# Mutating a nanobody against a DUF4325 protein

The target was a DUF4325 domain-containing protein from Lactobacillaceae, possibly a single domain of it.

Target sequence: MTSVILVKDIINDSFSPIGGHQLGKEVVTLLKNKKESIVLNFDSIAPFTTLFFNAMFKDISANYNLHELNRIIKVESLGEVDKDTYYRSLNNATEKQEKDKDANK

Starting nanobody, numbered sequentially along the chain: EVQLVESGGGQVETGGSLRLSCQASGSVSGILGMAWFRQRPGKEREFVATIEFAGDIITYGSSVKGRFTISRDNAKSTVYLQMNSLKPEDTAVYYCYAAMETSKSWGQGTQVTVSS

Modelled complex:
Amino acid sequence: MTSVILVKDIINDSFSPIGGHQLGKEVVTLLKNKKESIVLNFDSIAPFTTLFFNAMFKDISANYNLHELNRIIKVESLGEVDKDTYYRSLNNATEKQEKDKDANK
Amino acid sequence: EVQLVESGGGQVETGGSLRLSCQASGSVSGILGMAWFRQRPGKEREFVATIEFAGDIITYGSSVKGRFTISRDNAKSTVYLQMNSLKPEDTAVYYCYAAMETSKSWGQGTQVTVSS
């Protein structure tokens, strides 16, 4: 079952941690409900910052494995610069989470 | 509250350089990062560069990477945009932006015009 989030309906601010946490909390809610596929649609809202995406991934990574994220979450309608920022933030957060997991073994 | 005052805009020839400044005042200790955006004629406002203050993490838009440099002066709560190798398509109103945990601020913008 695919859930589509229209990001403009979820967030008030595409630049600050406030918006990032709003989107992250929504994604966490869907993951708790065992959704198998989530589409984040960024239509009609741009641009985004590292502050936004880092906050979003911080919320998700607190409870969920980011390594699996690309299988479950797809992004749409994100411009090239914002897509770059999204995946860089995801990769950095994933590396931190993997490092923390290894340290706790 | 944070107020942003921009300066350094103007007219230059293709290949020239400009340095934009944005000075923040007010509750500046709450600023998490600052950025430059621009609005080209007939286009939507687009991201140019950002600096995240924790760790001085810098990101550039693909159209300006390698030509523009964002920096800041920690002592004065000021960020700069050094714009080199300017092209006519860089003509735009450039806006400074500051992000706080629960709020944001925009400057009024400064015009940059690059003639061919």
């Amino acid at each position: 079952m695919t859930s589509v989030i229209l990001v403009k309906d979820i967030i008030n601010d595409s630049f600050s941690p406030i918006g990032g946490h709003q989107l992250g909390k929504e994604v966490v809610t869907l993951l708790k409900n065992k959704k198998e596929s989530i589409v984040l649609n960024f239509d009609s809202i741009a641009p985004f910052t590292t502050l936004f995406f880092n906050a979003m991934f911080k919320d998700i990574s607190a409870n969920y494995n980011l390594h699996e994220l690309n299988r479950i979450i797809k992004v749409e309608s994100l411009g090239e610069v914002d897509k770059d920022t999204y995946y860089r933030s995801l990769n950095n957060a994933t590396e931190k989470q993997e490092k923390d997991k290894d340290a706790n073994k | 509250e944070v107020q942003l005052v921009e300066s350094g805009g103007g007219q230059v020839e293709t290949g020239g350089s400009l340095r934009l400044s944005c000075q923040a005042s007010g509750s500046v200790s709450g600023i998490l990062g600052m950025a430059w955006f621009r609005q080209r004629p007939g286009k939507e406002r687009e991201f140019v560069a950002t600096i995240e203050f924790a760790g001085d993490i810098i990101t550039y838009g693909s159209s300006v990477k390698g030509r523009f440099t964002i920096s800041r002066d920690n002592a004065k709560s000021t960020v700069y945009l050094q714009m080199n190798s300017l092209k006519p398509e860089d003509t735009a109103v450039y806006y400074c932006y500051a992000a706080m945990e629960t709020s944001k601020s925009w400057g009024q913008g400064t015009q940059v015009t690059v003639s061919s």

All structures and effects of mutations described here were predicted by computer, not measured.

## 1. Mutant 1

The binder was changed from Leu32 to Trp in CDR1 and from Thr102 to Pro in CDR3. Leu32 had rested against target Pro17, while Thr102 only grazed target Ile18.

The mutant was predicted to bind more weakly and was dropped. It could not be placed reliably on the target, so its contacts offered no explanation. The large indole or the backbone restriction imposed by proline may have been responsible.

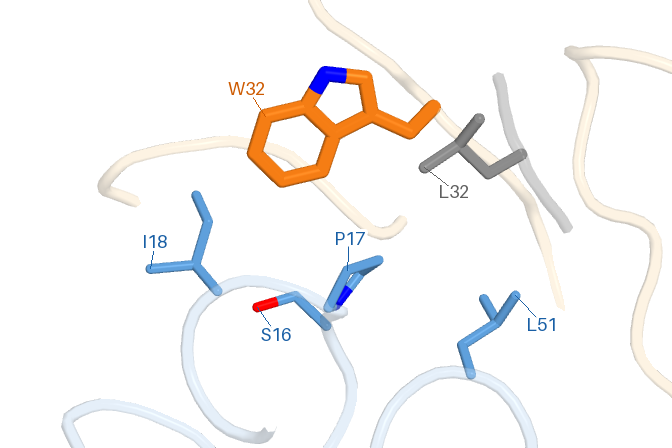
Leu32 to Trp near target Pro17 and Leu51, with the old side chain in gray, the new one in orange and target residues in blue. Each close-up shows one of several predicted models, with close polar atoms joined by dashes; the text counts only contacts that most of the models share.

## 2. Mutant 2

Gly30 to Ser in CDR1 was paired with Lys104 to Val in CDR3. Gly30 had no consistent target contact, and Lys104 formed a salt bridge with target Asp13.

The modelled interface improved, making this the best design so far. Ser30 stayed clear of the target, and Val104 lightly brushed target Asp13, Ser16 and Ile18. An exposed salt bridge can be worth little once water and lost flexibility are accounted for, so a compact side chain may have suited this spot better. Ser30 could also have contributed.

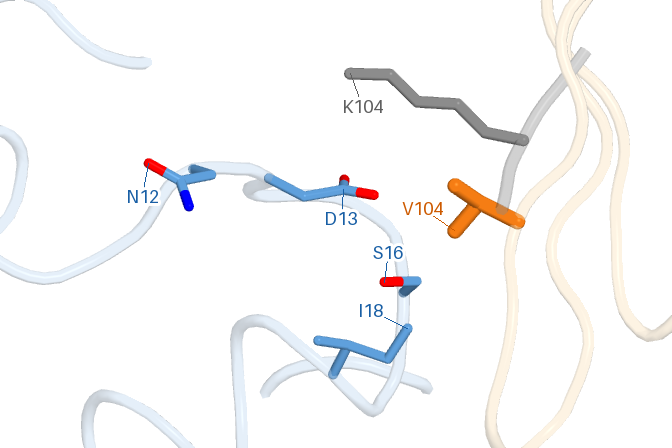
Lys104 to Val beside target Asp13, Ser16 and Ile18.

## 3. Mutant 3

This mutant combined Thr59 to Pro in CDR2 with Val104 to Phe. Thr59 had no regular partner on the target, and Val104 lay just within reach of target Asp13, Ser16 and Ile18.

It was expected to be a weaker binder and was not kept. Phe104 settled against target Ile18, and Pro59 skimmed target Thr50 and Arg88. Proline may have disturbed its strand, or the ring may have been too bulky for position 104.

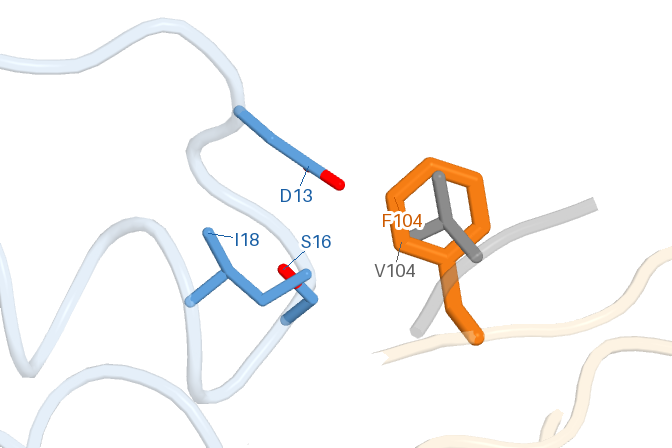
Val104 to Phe among target Asp13, Ser16 and Ile18.

## 4. Mutant 4

Val104 to Phe was tried with Ala99 to Ser, also in CDR3. Ala99 sat against target Ser16, close to Val104's light contacts.

The modelled interface deteriorated, and both mutations were discarded. Ser99 kept the Ser16 contact, Phe104 again met target Ile18, and binder Glu52 gained contact with target Thr50. Two setbacks sharing Phe104 suggested that its extra contact was no advantage, although it was never tested alone.

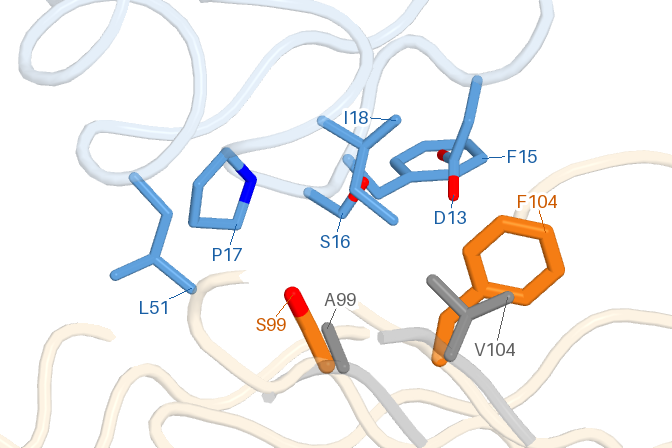
Ala99 to Ser and Val104 to Phe, with target Ser16, Pro17 and Ile18.

## 5. Mutant 5

The mutations were Tyr97 to Trp and Thr102 to Asp, both in CDR3. Tyr97 hydrogen-bonded to target Asp13 and lay against both it and Phe15. Thr102 was at the fringe of target Ile18.

Predicted binding was essentially unchanged, so the best design so far stood. Trp97 lost the hydrogen bond but contacted target Phe15 and Ser16, while Asp102 remained peripheral. Binder Glu101 also reached target His21. The broader ring or this added contact may have made up for the missing bond.

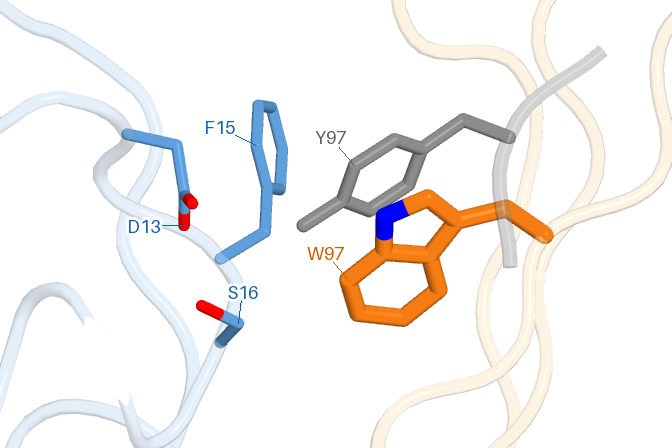
Tyr97 to Trp beside target Asp13, Phe15 and Ser16.

## 6. Mutant 6

Leu32 to Tyr came with Thr102 to Tyr. In the best design so far, Leu32 leaned on target Leu51 and Thr102 had only marginal contact with target Ile18.

The modelled interface was about as good as before, and neither mutation was adopted. Tyr32 spanned target Pro17 and Leu51, and Tyr102 lay against target His21. There was apparently room for both rings, but the added contact brought no net benefit.

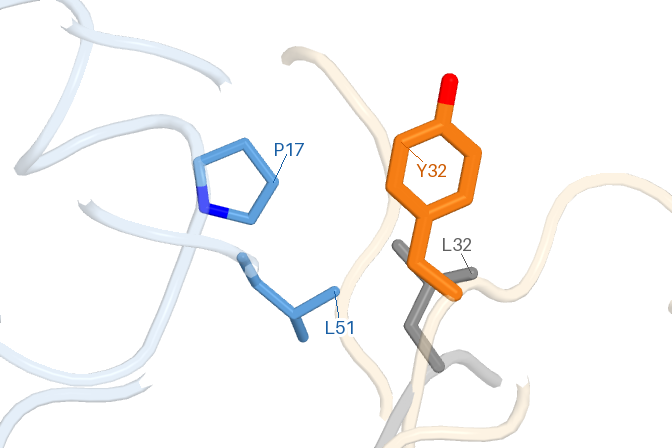
Leu32 to Tyr with target Pro17 and Leu51.

## 7. Mutant 7

Gly33 to Ala in CDR1 was combined with Ala54 to Glu in CDR2. Gly33 just reached target Leu51, and Ala54 had no stable target contact.

This mutant was predicted to bind more tightly and became the best design so far. Ala33 still only grazed Leu51 and Glu54 found no partner, but binder Glu52 gained contact with target Thr50. The effect may have been indirect: alanine restricts the backbone more than glycine and could have steadied the neighboring loops. Neither mutation could be credited alone.

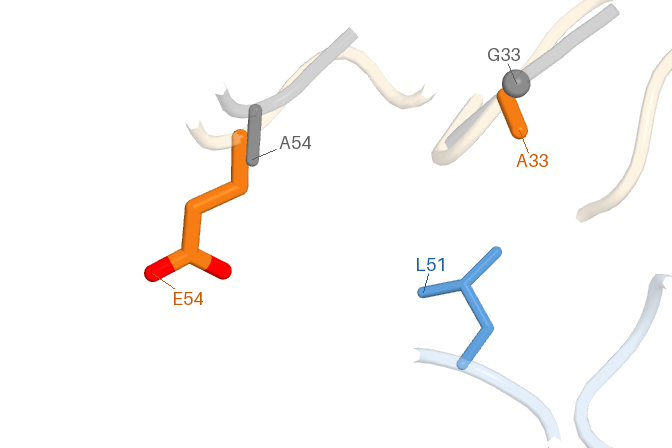
Gly33 to Ala and Ala54 to Glu, shown with target Leu51.

## 8. Mutant 8

Two CDR3 mutations were made, Tyr97 to Met and Glu101 to Pro. Tyr97 linked to target Asp13 by a hydrogen bond and rested on target Phe15, while Glu101 lay against target Pro17.

The result was expected to be a much weaker binder and was set aside. Met97 kept the Phe15 contact without the hydrogen bond, and Pro101 only brushed target Pro17 and His21. A flexible thioether probably replaced the polar aromatic ring poorly, and proline may also have distorted the loop.

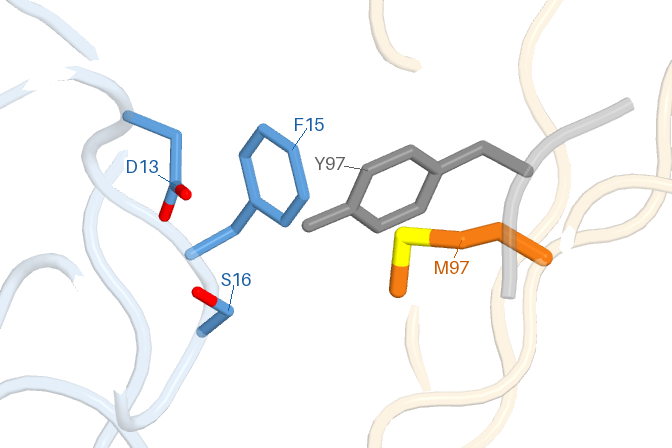
Tyr97 to Met near target Asp13 and Phe15.

## 9. Mutant 9

Glu52 to Pro in CDR2 was paired with Tyr97 to Pro. Glu52 nestled against target Thr49 and Thr50, hydrogen-bonding to the Thr50 side chain and to the backbone of Thr50 and Leu51. Tyr97 engaged target Asp13 and Phe15.

The modelled interface deteriorated sharply, and the mutant was dropped. Pro52 lost hold of the target, and Pro97 retained only Phe15. The binder shifted, with its Ala35 and Ala99 meeting target Phe15 and its framework Phe47 leaving it. Removing hydrogen bonds at two separate sites probably loosened the whole arrangement.

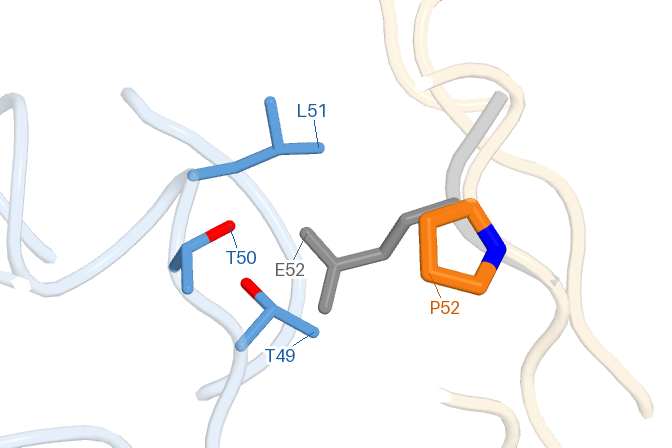
Glu52 to Pro beside target Thr49, Thr50 and Leu51.

## 10. Mutant 10

Asp56 to Ser in CDR2 accompanied the reversion Val104 to Lys. Asp56 made no lasting target contact, and Val104 sat loosely by target Asp13, Ser16 and Ile18.

Weaker binding was predicted, so neither mutation was retained. Lys104 restored the salt bridge to target Asp13, Ser56 stayed out of contact, and binder Thr59 lost a contact it had by then acquired with target Pro47. As in mutant 2, the salt bridge seemed dispensable, though Ser56 may have shared in the decline.

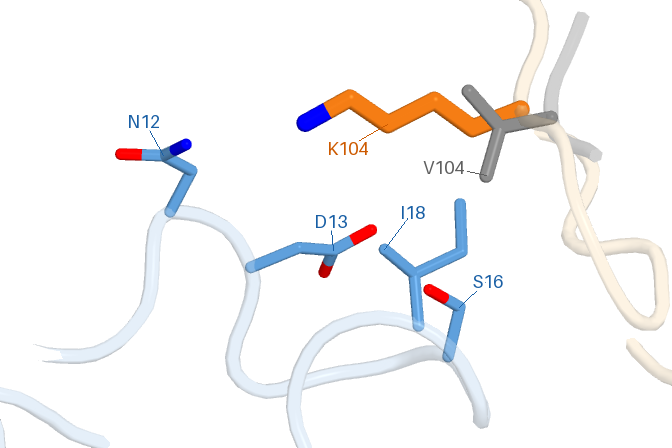
Val104 to Lys near target Asp13, Ser16 and Ile18.

## 11. Mutant 11

The mutations were Met34 to Val in CDR1 and Thr59 to Leu. Met34 had no consistent contact with the target, whereas Thr59 rested on target Pro47.

The mutant was expected to be a stronger binder and took over as the best design so far. Leu59 bridged target Pro47 and Val81, and Val34 remained outside the interface. A longer, nonpolar side chain plausibly suited these two hydrophobic residues, but Val34 might also have helped from within the nanobody's fold.

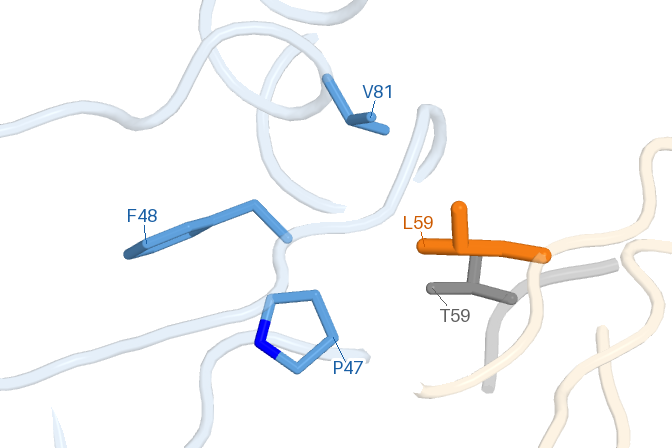
Thr59 to Leu with target Pro47, Phe48 and Val81.

## 12. Mutant 12

Ala33 to Leu was combined with the reversion Leu59 to Thr. Ala33 made slight contact with target Leu51, and Leu59 covered target Pro47 and Val81.

The modelled interface neither improved nor deteriorated appreciably, leaving the best design so far in place. Leu33 reached target Thr49 and Leu51, while Thr59 made no dependable contact. A hydrophobic gain at one site may have offset a loss at the other, or both effects may have been small.

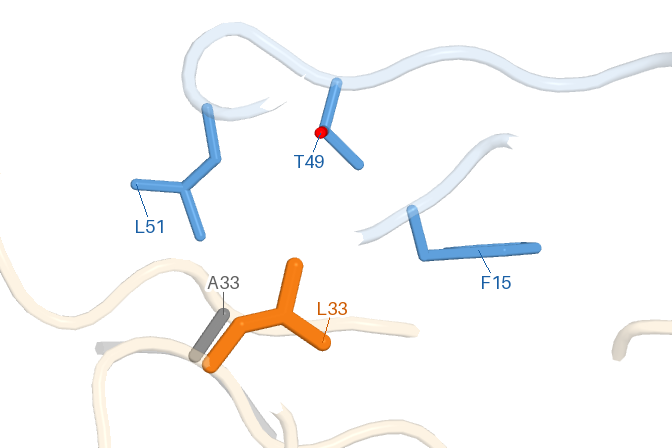
Ala33 to Leu among target Phe15, Thr49 and Leu51.

## 13. Mutant 13

This mutant carried Glu52 to Thr and Tyr97 to Ser. Glu52 had supplied the hydrogen bonds to target Thr50 and Leu51, and Tyr97 had contacted target Asp13 and Phe15.

It was predicted to bind far more weakly and was discarded. Thr52 rested on target Leu51 without hydrogen bonding, and Ser97 hardly reached Phe15. Binder Ala35 and Ala99 again replaced binder Phe47 against target Phe15. Both new side chains had hydroxyls, but they were probably too short to reach the original polar partners.

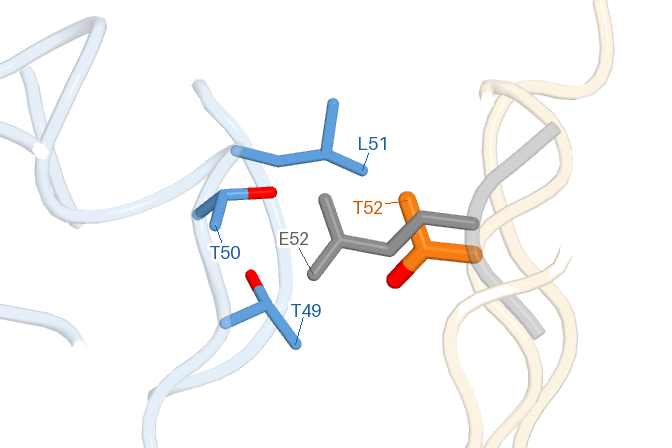
Glu52 to Thr beside target Thr49, Thr50 and Leu51.

## 14. Mutant 14

Leu59 to Ile was made together with Tyr97 to Phe. Leu59 touched target Pro47 and Val81, and Tyr97 had its ring on target Phe15 and a hydrogen bond to target Asp13.

A large deterioration of the modelled interface followed, and neither mutation was kept. Ile59 held only Val81, and Phe97 held only Phe15. Since losing both contacts at position 59 had been tolerated in mutant 12, albeit alongside Leu33, the missing tyrosine hydroxyl was the likelier cause. Phenylalanine also lacked the extra surface that may have compensated in Trp97.

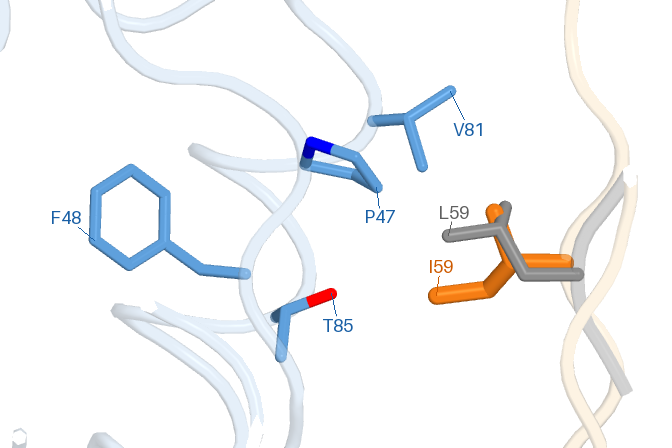
Leu59 to Ile near target Pro47 and Val81.

## 15. Mutant 15

Leu32 to Phe was paired with Val104 to Glu. Leu32 lay across target Pro17 and Leu51, and Val104 skirted target Asp13, Ser16 and Ile18.

Predicted binding was much weaker, and the mutant was dropped. No trustworthy placement emerged, so its contacts were unknown. Glu104 would have brought a negative charge near target Asp13, making repulsion plausible. The similar Tyr32 had been tolerated earlier, but a cost from Phe32 could not be excluded.

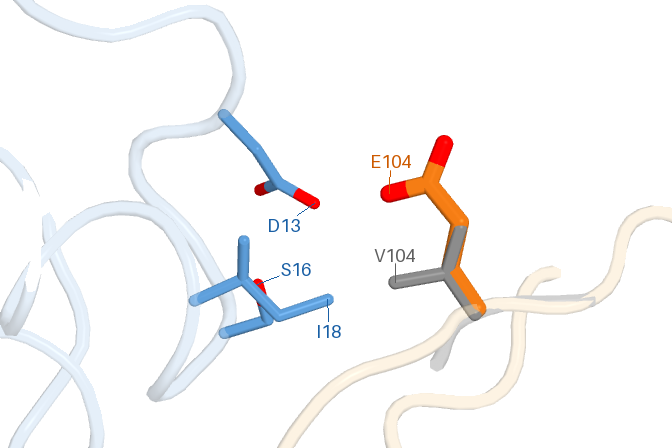
Val104 to Glu, laid onto the earlier design's pose, with target Asp13, Ser16 and Ile18.

## 16. Mutant 16

Two starting residues were restored, Glu54 to Ala and Val104 to Lys. Glu54 had no regular target partner, and Val104 made its light contacts around target Asp13.

This was expected to be a weaker binder, so the best design so far was retained. Ala54 made no contact, and Lys104 re-formed its salt bridge with Asp13. Valine had now outperformed lysine alongside three different accompanying mutations, which suggested a real preference at this position in the predictions.

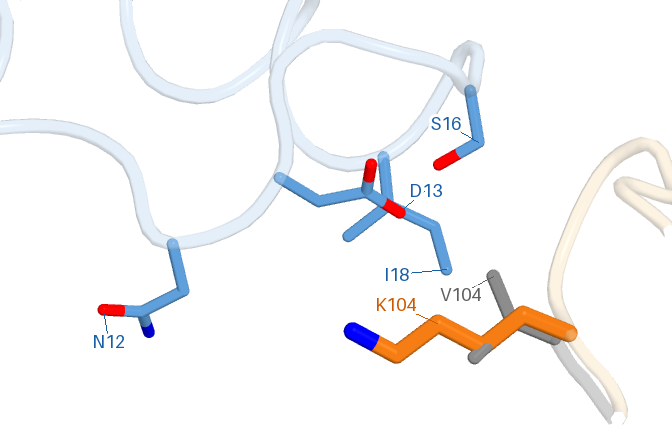
Val104 to Lys beside target Asn12, Asp13 and Ile18.

## 17. Mutant 17

Leu59 to Val came with Tyr97 to His. Leu59 had spanned target Pro47 and Val81, and Tyr97 had joined target Asp13 and Phe15.

The modelled interface deteriorated greatly, and the mutant was not kept. Val59 only grazed Val81, while His97 only grazed Phe15 and made no hydrogen bond to Asp13. Histidine can donate such a bond, but both replacements were probably too short for their sites.

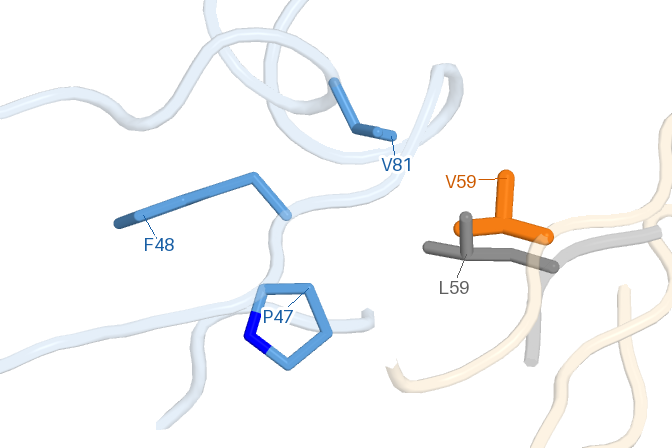
Leu59 to Val with target Pro47, Phe48 and Val81.

## The best design and what the target favored

Mutant 11 was the best overall, carrying Gly30 to Ser, Gly33 to Ala, Met34 to Val, Ala54 to Glu, Thr59 to Leu and Lys104 to Val. It was predicted to bind far more tightly than the starting nanobody, with moderate confidence in the modelled interface.

Final sequence: EVQLVESGGGQVETGGSLRLSCQASGSVSSILAVAWFRQRPGKEREFVATIEFEGDIILYGSSVKGRFTISRDNAKSTVYLQMNSLKPEDTAVYYCYAAMETSVSWGQGTQVTVSS

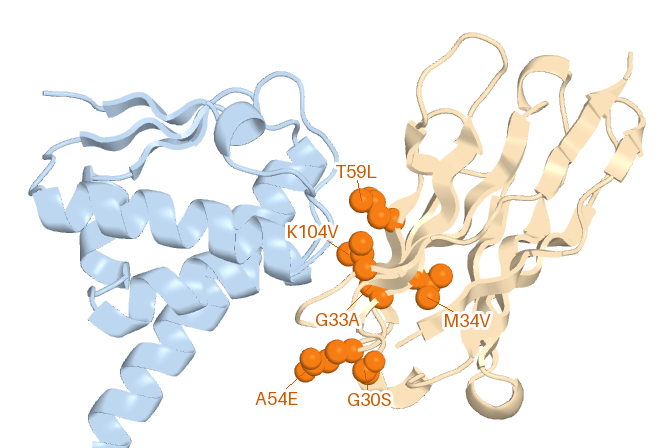
The final complex, with the target in pale blue, the binder in pale orange and side chains that differ from the start as orange spheres.

The predictions favored a large aromatic residue with a hydrogen-bond donor at binder position 97. Tyrosine served both target Asp13 and Phe15, and only tryptophan appeared able to stand in for it. They also favored the long, polar Glu52 at target Thr49, Thr50 and Leu51, although it was only ever replaced together with Tyr97.

The remaining contacts were largely nonpolar. Framework Phe37 and Phe47 met target Phe15, with binder Phe47 also touching target Pro47. Leu32 covered target Pro17 and Leu51, and leucine at 59 best spanned target Pro47 and Val81. In CDR3, Ala99 sat on target Ser16 and Glu101 on target Pro17.

At position 104, the predictions favored compact, uncharged valine over lysine, phenylalanine or glutamate. With the caution that every mutation came in a pair, they argued against shortening positions 52 and 97, introducing proline in or near the interface, placing an acid beside target Asp13, and adding bulk merely to gain contact.